# Tuning an antibody against a bacterial TfoX/Sxy family protein

The starting design is an antibody Fv modelled against helices, strands and a loop of a bacterial TfoX/Sxy family protein.

Starting design: VH: EVQLQESGPSLVKPSQTLSLTCSVTGDSVTNSQWSWIRKFPGNKLEYMGYIRPSGKAGYHPSLKSRISITRDTSKNQYYLQLNSVTTEDTATYYCASGNFSVWGAGTTVTVSS VL: DIVLTQSPATLSVTPGDSVSLSCRASQSVYILLHWYQQKSHESPRLLIKYTTELMSGIPSRFSGSGSGTDFTLSINSVETEDFGMYFCQQISSLPTTFGGGTKLEIK

Target: MSNKSEKAQFLQYVLSEVLADIDGISSRAMFGGYGIYKEGIIFAIIADEQLYFKVDQSNRSDYEQYGSHPFVYSQGKTKSTTMSYWELPADIQEDRHEIAKWVEKAYEVSKNRKKNK

Structure prediction before any mutation:
Amino acid sequence: MSNKSEKAQFLQYVLSEVLADIDGISSRAMFGGYGIYKEGIIFAIIADEQLYFKVDQSNRSDYEQYGSHPFVYSQGKTKSTTMSYWELPADIQEDRHEIAKWVEKAYEVSKNRKKNK
Amino acid sequence: EVQLQESGPSLVKPSQTLSLTCSVTGDSVTNSQWSWIRKFPGNKLEYMGYIRPSGKAGYHPSLKSRISITRDTSKNQYYLQLNSVTTEDTATYYCASGNFSVWGAGTTVTVSS
Amino acid sequence: DIVLTQSPATLSVTPGDSVSLSCRASQSVYILLHWYQQKSHESPRLLIKYTTELMSGIPSRFSGSGSGTDFTLSINSVETEDFGMYFCQQISSLPTTFGGGTKLEIK
Repeated sequence: MSNKSEKAQFLQYVLSEVLADIDGISSRAMFGGYGIYKEGIIFAIIADEQLYFKVDQSNRSDYEQYGSHPFVYSQGKTKSTTMSYWELPADIQEDRHEIAKWVEKAYEVSKNRKKNK
Repeated sequence: EVQLQESGPSLVKPSQTLSLTCSVTGDSVTNSQWSWIRKFPGNKLEYMGYIRPSGKAGYHPSLKSRISITRDTSKNQYYLQLNSVTTEDTATYYCASGNFSVWGAGTTVTVSS
Repeated sequence: DIVLTQSPATLSVTPGDSVSLSCRASQSVYILLHWYQQKSHESPRLLIKYTTELMSGIPSRFSGSGSGTDFTLSINSVETEDFGMYFCQQISSLPTTFGGGTKLEIK
């Protein structure tokens, strides 16, 4: 109950504060967290009350410059990291003008990855 | 091309404050996270802390009570202050970019009476 | 803090030899490990990030491998310019930490 309430509160914060000015945002519960979608395409995830955006070689340096880290996750008994999702820098999360640019780039990265697969 | 250069005193007395400057050229100090790292005699490297593009800083827990990292955007510089130094703070001090791809040349600071 | 143990502490080789330098982490750092070279009177130079990604301008004789707790930096056919100190760094957990280094020396 308290963990579910805390997860829902963080999701609400992300939707109502971080992404408030961005059209076409939806969410879906997954992996004990959430997937975040723009126009039906996943571009972000929430895990352990942290927000991660989709990354490839075209935008990875932006995250590195801000001291971000790749997402580490568990799948069954194995632990992995993916270079495809990075923690959104706190400085960007708090900046409504910049967040829109980073969302659009993550959306395009995810959209292009679907085409290539 | 980004370049970093440390400057400051080479000798500081125990109990004083060590103050170092990192001058950044080729990029704005507000465009990246920037770090301070030190290397002790015997080749032990220690990450000291960072300053974010927002101007917020973060510190190694062992130093948190006596370290400050700040910047001056008009001079394109960021700074290290380490209070209450002892001989154990004798080291070569480096500034580095947030992704660690660019380092300054380093400045050796001796803490001695 | 995550401890990184580098071995051997010193490695003496002749130019042309191929070598492997070890870095072992006290807990898994996944692939979040960097390698540095530091020559005398120089600053550290980032060689490899994320275990295997060679930095631009680094010769292809350098390569990295490993995952989890065991990591290797390999130098195929050591050149005279390669002698110096080598450090690993984990970026998996704060604070980021470095290994104690391996000295690569001639002979």

Binder residues are marked HC (heavy chain) or LC (light chain) and numbered sequentially along each chain, not by an antibody scheme. CDR-H1 meets target Gln65 and Tyr66, CDR-H2 reaches target Asp91 and Glu94, and CDR-H3 rests on target Glu64. CDR-L1 lies over the patch around target Val72 and Thr81, while residues in and beside CDR-L2 pair with target Arg60 and Glu64.

All structures and outcomes here come from computation, not from binding measurements. Each mutant is built on and compared with the incumbent, the best design so far.

## 1. CDR-L1 and CDR-L2

LC Tyr30 touches target Val72, Lys79 and Thr81, and LC Leu32 touches target Pro70. LC Tyr50 contacts target Arg60, Met83 and Trp86 and hydrogen-bonds to Glu64. What does LC Tyr30→Phe + LC Leu32→Phe + LC Tyr50→Phe do?

Result: Computed binding drops sharply, and no reliable pose emerges. Losing the LC Tyr50 hydroxyl may matter, but the three effects cannot be separated.

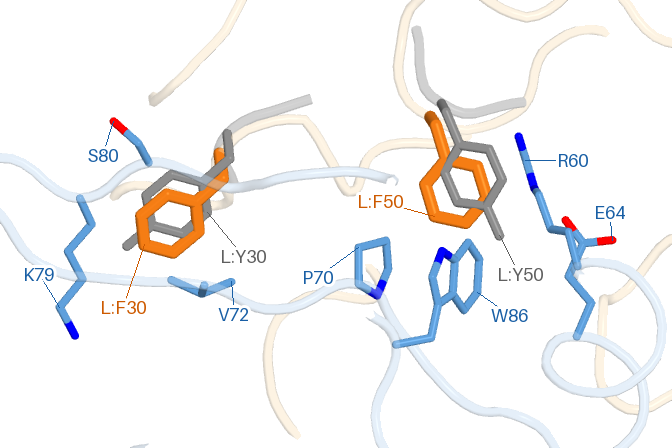
LC Tyr50→Phe and LC Tyr30→Phe (old side chains gray, new orange) near target Arg60, Glu64, Val72 and Trp86 (blue). Here and below, any dashes link polar atoms that lie close in one sampled model; the text goes by what most predictions agree on, which may be fewer bonds.

## 2. CDR-L1

LC Ile31 rests against target Met83. How does LC Ile31→Leu fare?

Result: The mutant is predicted to bind more weakly. Leucine meets target Thr81 instead of Met83, so its different branching probably fits less well in the loop as it stands.

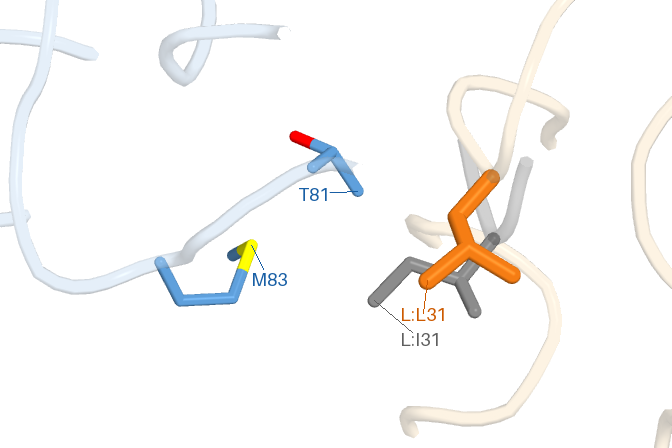
LC Ile31→Leu with target Thr81 and Met83.

## 3. CDR-H2, CDR-L1 and CDR-L2

HC Arg52 leans on target Asp91, LC Tyr30 covers the target Val72 patch, and LC Tyr50 bonds to target Glu64. What follows from HC Arg52→Lys + LC Tyr30→Thr + LC Tyr50→Ser?

Result: The predicted effect is strongly negative. The binder cannot be placed with confidence, possibly because serine cannot replace the LC Tyr50 ring against target Trp86.

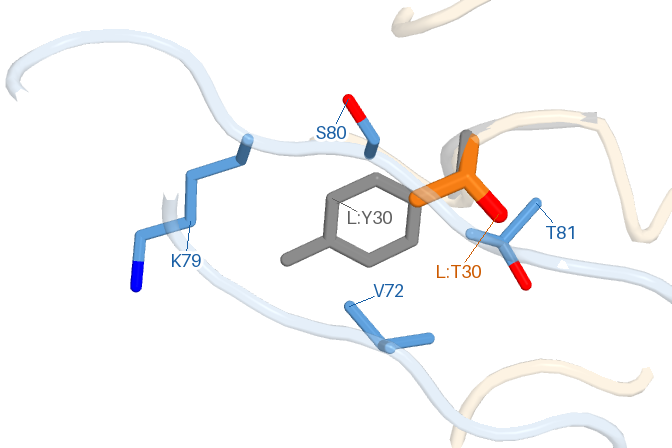
LC Tyr30→Thr, laid onto the earlier pose, with target Val72, Lys79 and Thr81.

## 4. CDR-L1

LC Tyr30 contacts target Val72, Lys79 and Thr81, and LC Ile31 contacts target Met83. What about LC Tyr30→Ala + LC Ile31→Leu?

Result: Computed binding goes up, and this mutant becomes the incumbent. Both new residues touch target Val72, LC Ile91 gains target His69, and LC Tyr50 leaves target Arg60. Only the alanine distinguishes this from mutant 2, so removing the tyrosine probably lets the leucine-bearing loop settle differently.

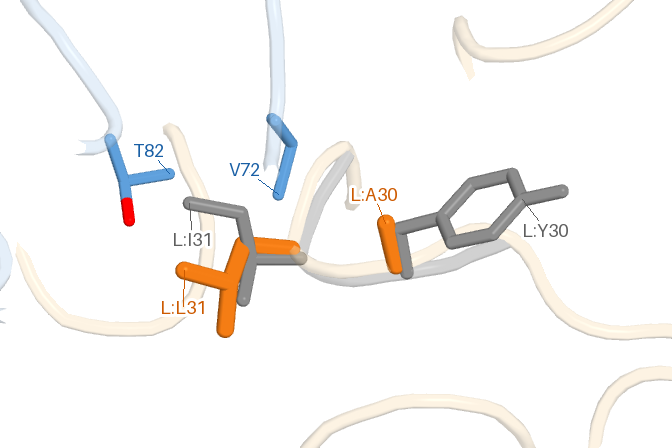
LC Tyr30→Ala + LC Ile31→Leu near target Val72 and Thr82, with the old binder laid onto the new pose.

## 5. CDR-H2, CDR-L1 and CDR-L2

HC Pro53 sits on target Tyr66, LC Leu31 touches target Val72, and LC Glu53 forms a salt bridge with target Arg60. How does HC Pro53→Ala + LC Leu31→Phe + LC Glu53→Val compare?

Result: It is predicted to destabilize the complex severely, leaving no dependable pose. Valine cannot keep the salt bridge, and phenylalanine may crowd the target's strands.

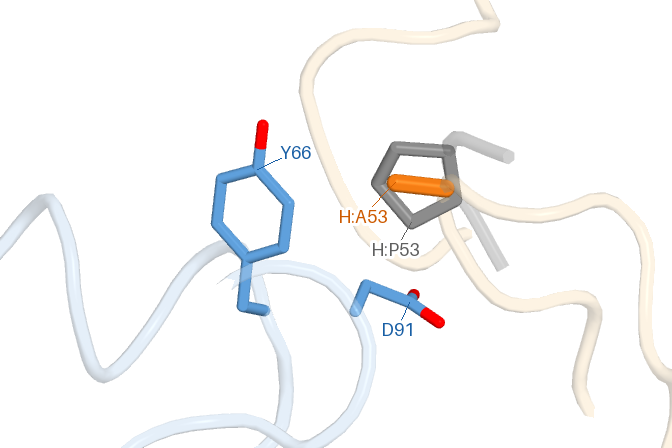
HC Pro53→Ala with target Tyr66 and Asp91.

## 6. CDR-H1, CDR-H2 and CDR-L2

HC Asp27 hydrogen-bonds to target Gln65 and HC Ser54 to target Asp91, while LC Glu53 pairs with target Arg60. What comes of HC Asp27→Tyr + HC Ser54→Lys + LC Glu53→Ile?

Result: The combination is expected to hurt. HC Lys54 keeps a backbone bond to target Asp91 and gains a salt bridge to Asp95, but HC Lys56 loses target Glu94. HC Tyr27 makes no lasting contact, and LC Ile53 only grazes target Arg60 and Met83. The lost polar pairs probably outweigh the gains.

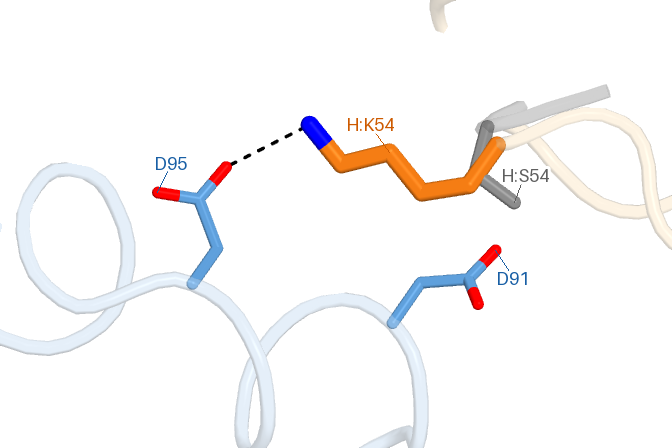
HC Ser54→Lys with target Asp91 and Asp95.

## 7. CDR-L1 and CDR-L2

LC Ala30 touches target Val72, while LC Thr52 has no regular partner. What does LC Ala30→Trp + LC Thr52→Trp do?

Result: Computed binding is about level, and the incumbent stays. LC Trp30 contacts target Val72 and Ser74, and LC Trp52 reaches target Lys79. This edge seems to accommodate large rings without rewarding them.

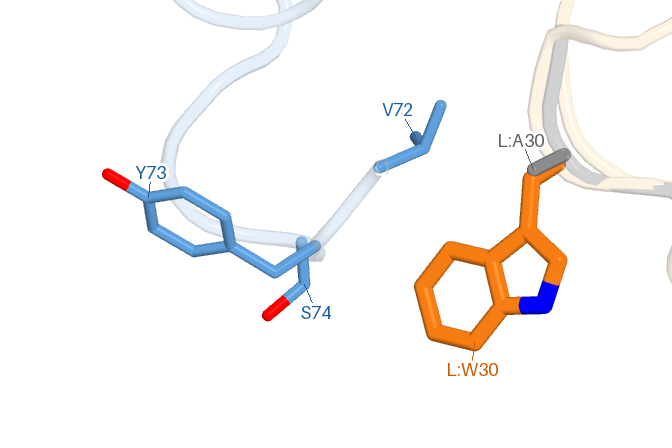
LC Ala30→Trp with target Val72, Tyr73 and Ser74.

## 8. CDR-H1

HC Ser32 nestles against target Gln65 and hydrogen-bonds to it. How does HC Ser32→Asp fare?

Result: The mutant is predicted to bind far more weakly, with no trustworthy pose. A larger, negative side chain may disrupt that bond and repel nearby target Glu64.

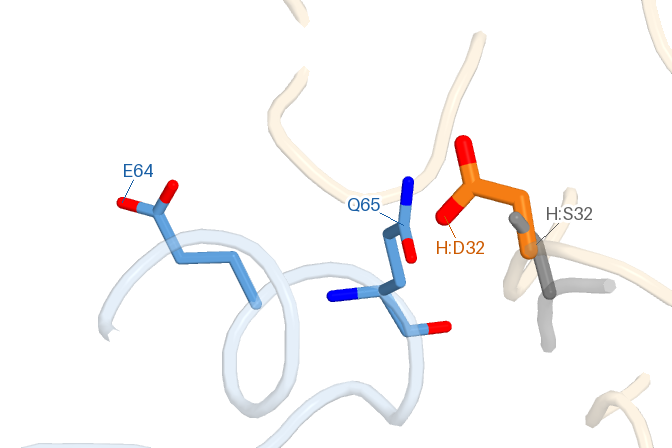
HC Ser32→Asp with target Glu64 and Gln65.

## 9. CDR-H2, CDR-H3 and CDR-L3

HC Pro53, HC Asn99 and LC Ile91 touch target Tyr66, Glu64 and His69, respectively. What follows from HC Pro53→Leu + HC Asn99→Thr + LC Ile91→Val?

Result: Computed binding goes down. Both HC positions keep their partners, but LC Val91 scarcely reaches target His69, and CDR-L1 contacts shift from target Val72 toward Ser80 and Thr81. Looser light-chain packing is a plausible cause.

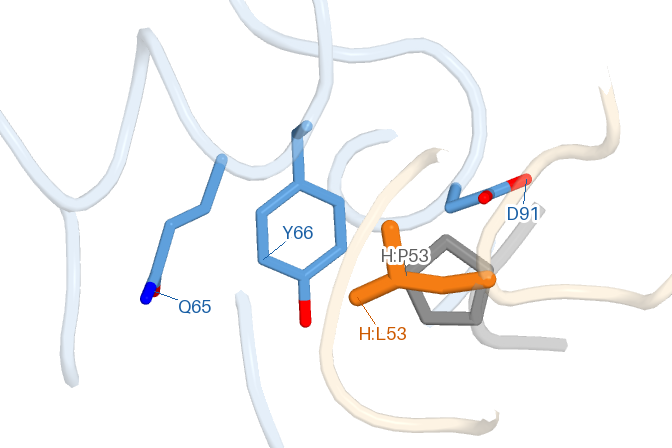
HC Pro53→Leu with target Gln65, Tyr66 and Asp91.

## 10. CDR-H3

HC Gly98 only brushes target Glu64 and Gly67. What does HC Gly98→Ala do?

Result: The substitution is predicted to stabilize the complex and is carried forward. Alanine rests on target Gln65, and LC Leu31 adds contacts with target Ser80, Thr81 and Thr82. The methyl group probably fills a small gap and may stiffen the loop.

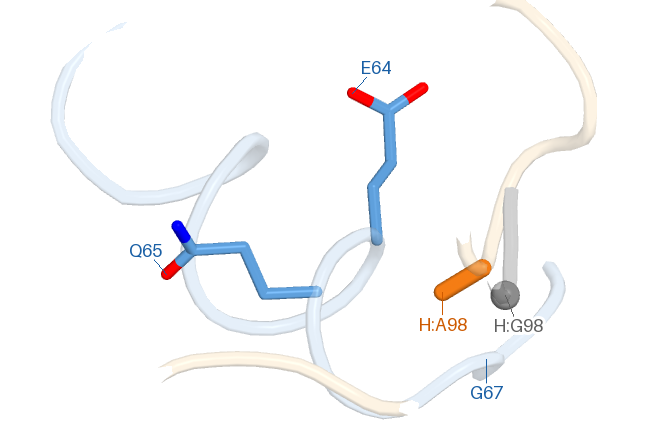
HC Gly98→Ala with target Glu64, Gln65 and Gly67.

## 11. CDR-H1, CDR-H2 and CDR-L1

HC Gln33 shares a backbone hydrogen bond with target Gln65 and, like HC Pro53, touches target Tyr66. LC Ala30 meets target Val72. How does HC Gln33→Leu + HC Pro53→Val + LC Ala30→Gly compare?

Result: Predicted to bind more tightly, it becomes the incumbent. HC Leu33 keeps both contacts, HC Val53 adds a backbone bond to target Asp91, and LC Gly30 nearly leaves target Val72. HC Ser32 gains a bond to the target Gln65 backbone, and HC Arg52 a salt bridge to target Glu94. Nonpolar packing around target Tyr66 and the backbone NH that proline lacked may both contribute.

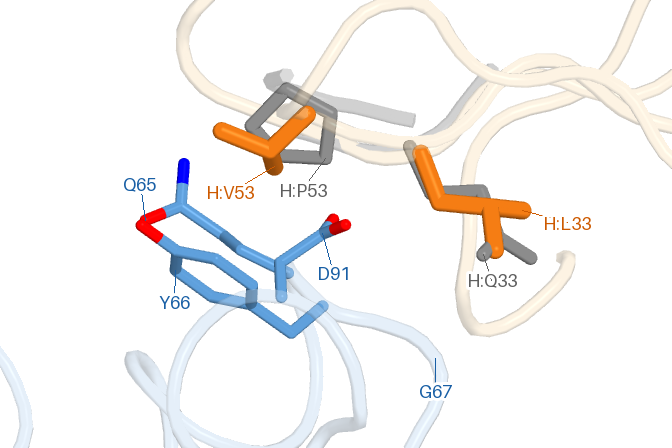
HC Gln33→Leu + HC Pro53→Val with target Gln65, Tyr66 and Asp91.

## 12. CDR-L3

LC Ser93 makes no persistent target contact. What is the effect of LC Ser93→Lys?

Result: The predicted effect is neutral, so serine stays. Lysine also finds no partner and presumably faces solvent.

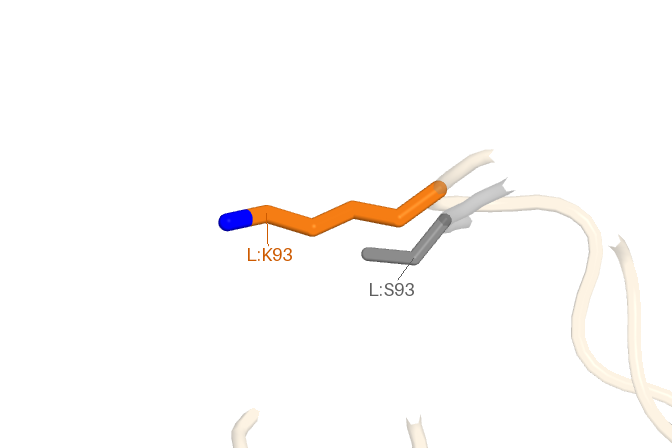
LC Ser93→Lys, with no target residue near enough to draw.

## 13. CDR-H1

HC Ser28 has no consistent partner on the target. How does HC Ser28→Ala fare?

Result: Computed binding hardly moves, and the incumbent remains. Alanine stays clear of the target too, suggesting that the hydroxyl contributes little.

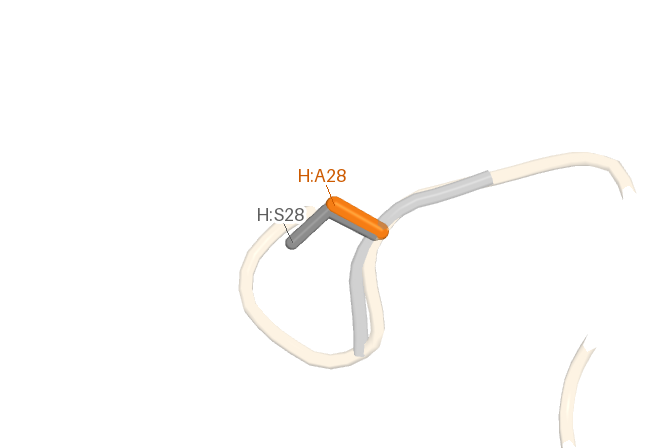
HC Ser28→Ala, with no target residue within drawing range.

## 14. Light-chain framework

LC Lys49 forms a salt bridge with target Glu64 but lies near the like charge of target Arg60. What does LC Lys49→Tyr do?

Result: The substitution is expected to hurt. Tyrosine merely skims target Arg60, and the salt bridge disappears. That attraction apparently outweighs the repulsion that comes with it.

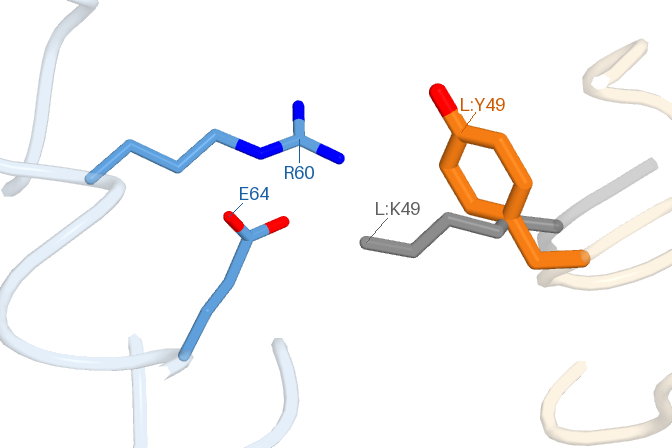
LC Lys49→Tyr with target Arg60 and Glu64.

## 15. CDR-H2, CDR-L1 and CDR-L2

HC Ser54 bonds to target Asp91, and LC Leu31 covers target Val72 and Ser80 through Thr82. LC Tyr50 now hydrogen-bonds to target His69 and lies against it, Pro70 and Trp86. What comes of HC Ser54→Thr + LC Leu31→Tyr + LC Tyr50→Gln?

Result: Computed binding falls steeply, and the pose becomes uncertain. Losing the ring at LC position 50 and crowding LC position 31 are both possible causes.

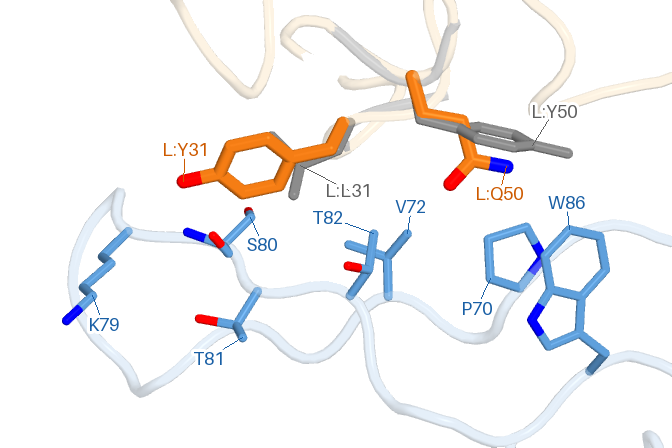
LC Tyr50→Gln and LC Leu31→Tyr, laid onto the earlier pose, with target Pro70, Val72, Thr81 and Trp86.

## 16. CDR-L2 and CDR-L3

LC Tyr50 engages target His69, Pro70 and Trp86, and LC Ile91 also touches target His69. What about LC Tyr50→Ile + LC Ile91→Tyr?

Result: The pair is predicted to destabilize the complex greatly. LC Ile50 retains only target Pro70, while LC Tyr91 still meets target His69. The new ring seemingly cannot replace the lost packing and hydrogen bond.

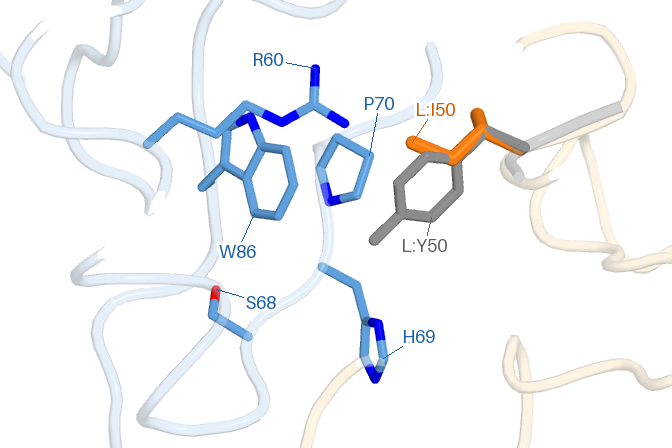
LC Tyr50→Ile with target His69, Pro70 and Trp86.

## 17. CDR-L1

LC Leu31 spans target Val72, Ser80, Thr81 and Thr82. How does LC Leu31→Ile compare?

Result: The predicted effect is negative. Isoleucine keeps only target Thr81. Despite some new contacts elsewhere, HC Asp27 loses target Gln65 and HC Arg52 loses target Glu94. The preference in mutant 2 is reversed, suggesting that the better isomer depends on its surroundings.

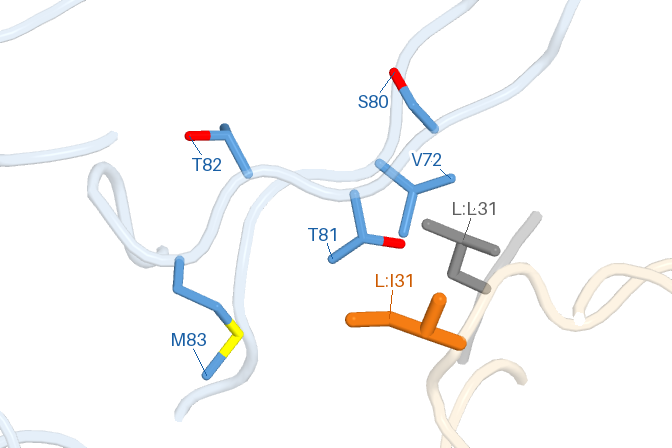
LC Leu31→Ile with target Val72, Ser80, Thr81 and Thr82.

## The final design

Mutant 11 is the overall best and is predicted to bind far more tightly than the start, with a confidently modelled interface. It carries HC Gln33→Leu + HC Pro53→Val + HC Gly98→Ala + LC Tyr30→Gly + LC Ile31→Leu.

Final sequence: VH: EVQLQESGPSLVKPSQTLSLTCSVTGDSVTNSLWSWIRKFPGNKLEYMGYIRVSGKAGYHPSLKSRISITRDTSKNQYYLQLNSVTTEDTATYYCASANFSVWGAGTTVTVSS VL: DIVLTQSPATLSVTPGDSVSLSCRASQSVGLLLHWYQQKSHESPRLLIKYTTELMSGIPSRFSGSGSGTDFTLSINSVETEDFGMYFCQQISSLPTTFGGGTKLEIK

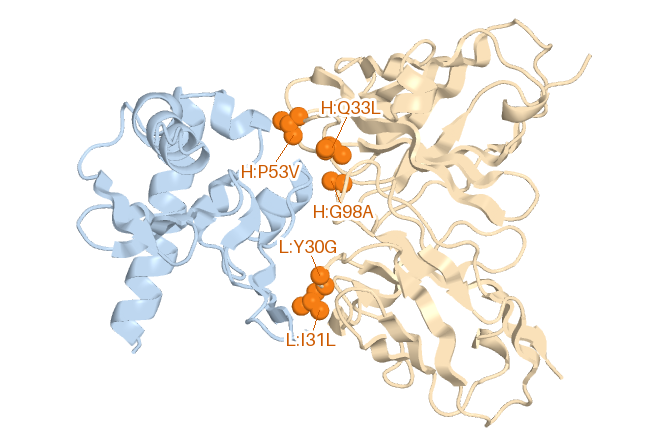
The final complex, with the target pale blue, the binder pale orange and side chains that differ from the start as orange spheres.

## What this target wants

Around target Gln65 and Tyr66, the predictions favor hydrogen bonds from HC Asp27 and HC Ser32, a methyl group from HC Ala98, and nonpolar packing from HC Leu33 and HC Val53, the last two introduced together. Acidic target Asp91 and Glu94 suit positive HC Arg52 and HC Lys56, with small, polar HC Ser54 between them.

On the light chain, they favor a hydroxyl-bearing ring, LC Tyr50, against target His69, Pro70 and Trp86. Aliphatic LC Leu31, LC Leu32 and LC Ile91 pack nearby, with LC Leu31 preferred once LC Tyr30 is gone. LC Lys49 and LC Glu53 supply opposite charges for target Glu64 and Arg60.

The predictions disfavor aspartate at HC position 32 and giving up the LC Lys49 salt bridge. Every mutant that replaces LC Tyr50 or LC Glu53, or puts a ring at LC position 31, also loses computed binding, though always alongside other substitutions. Extra bulk or charge at the rim brings no predicted gain.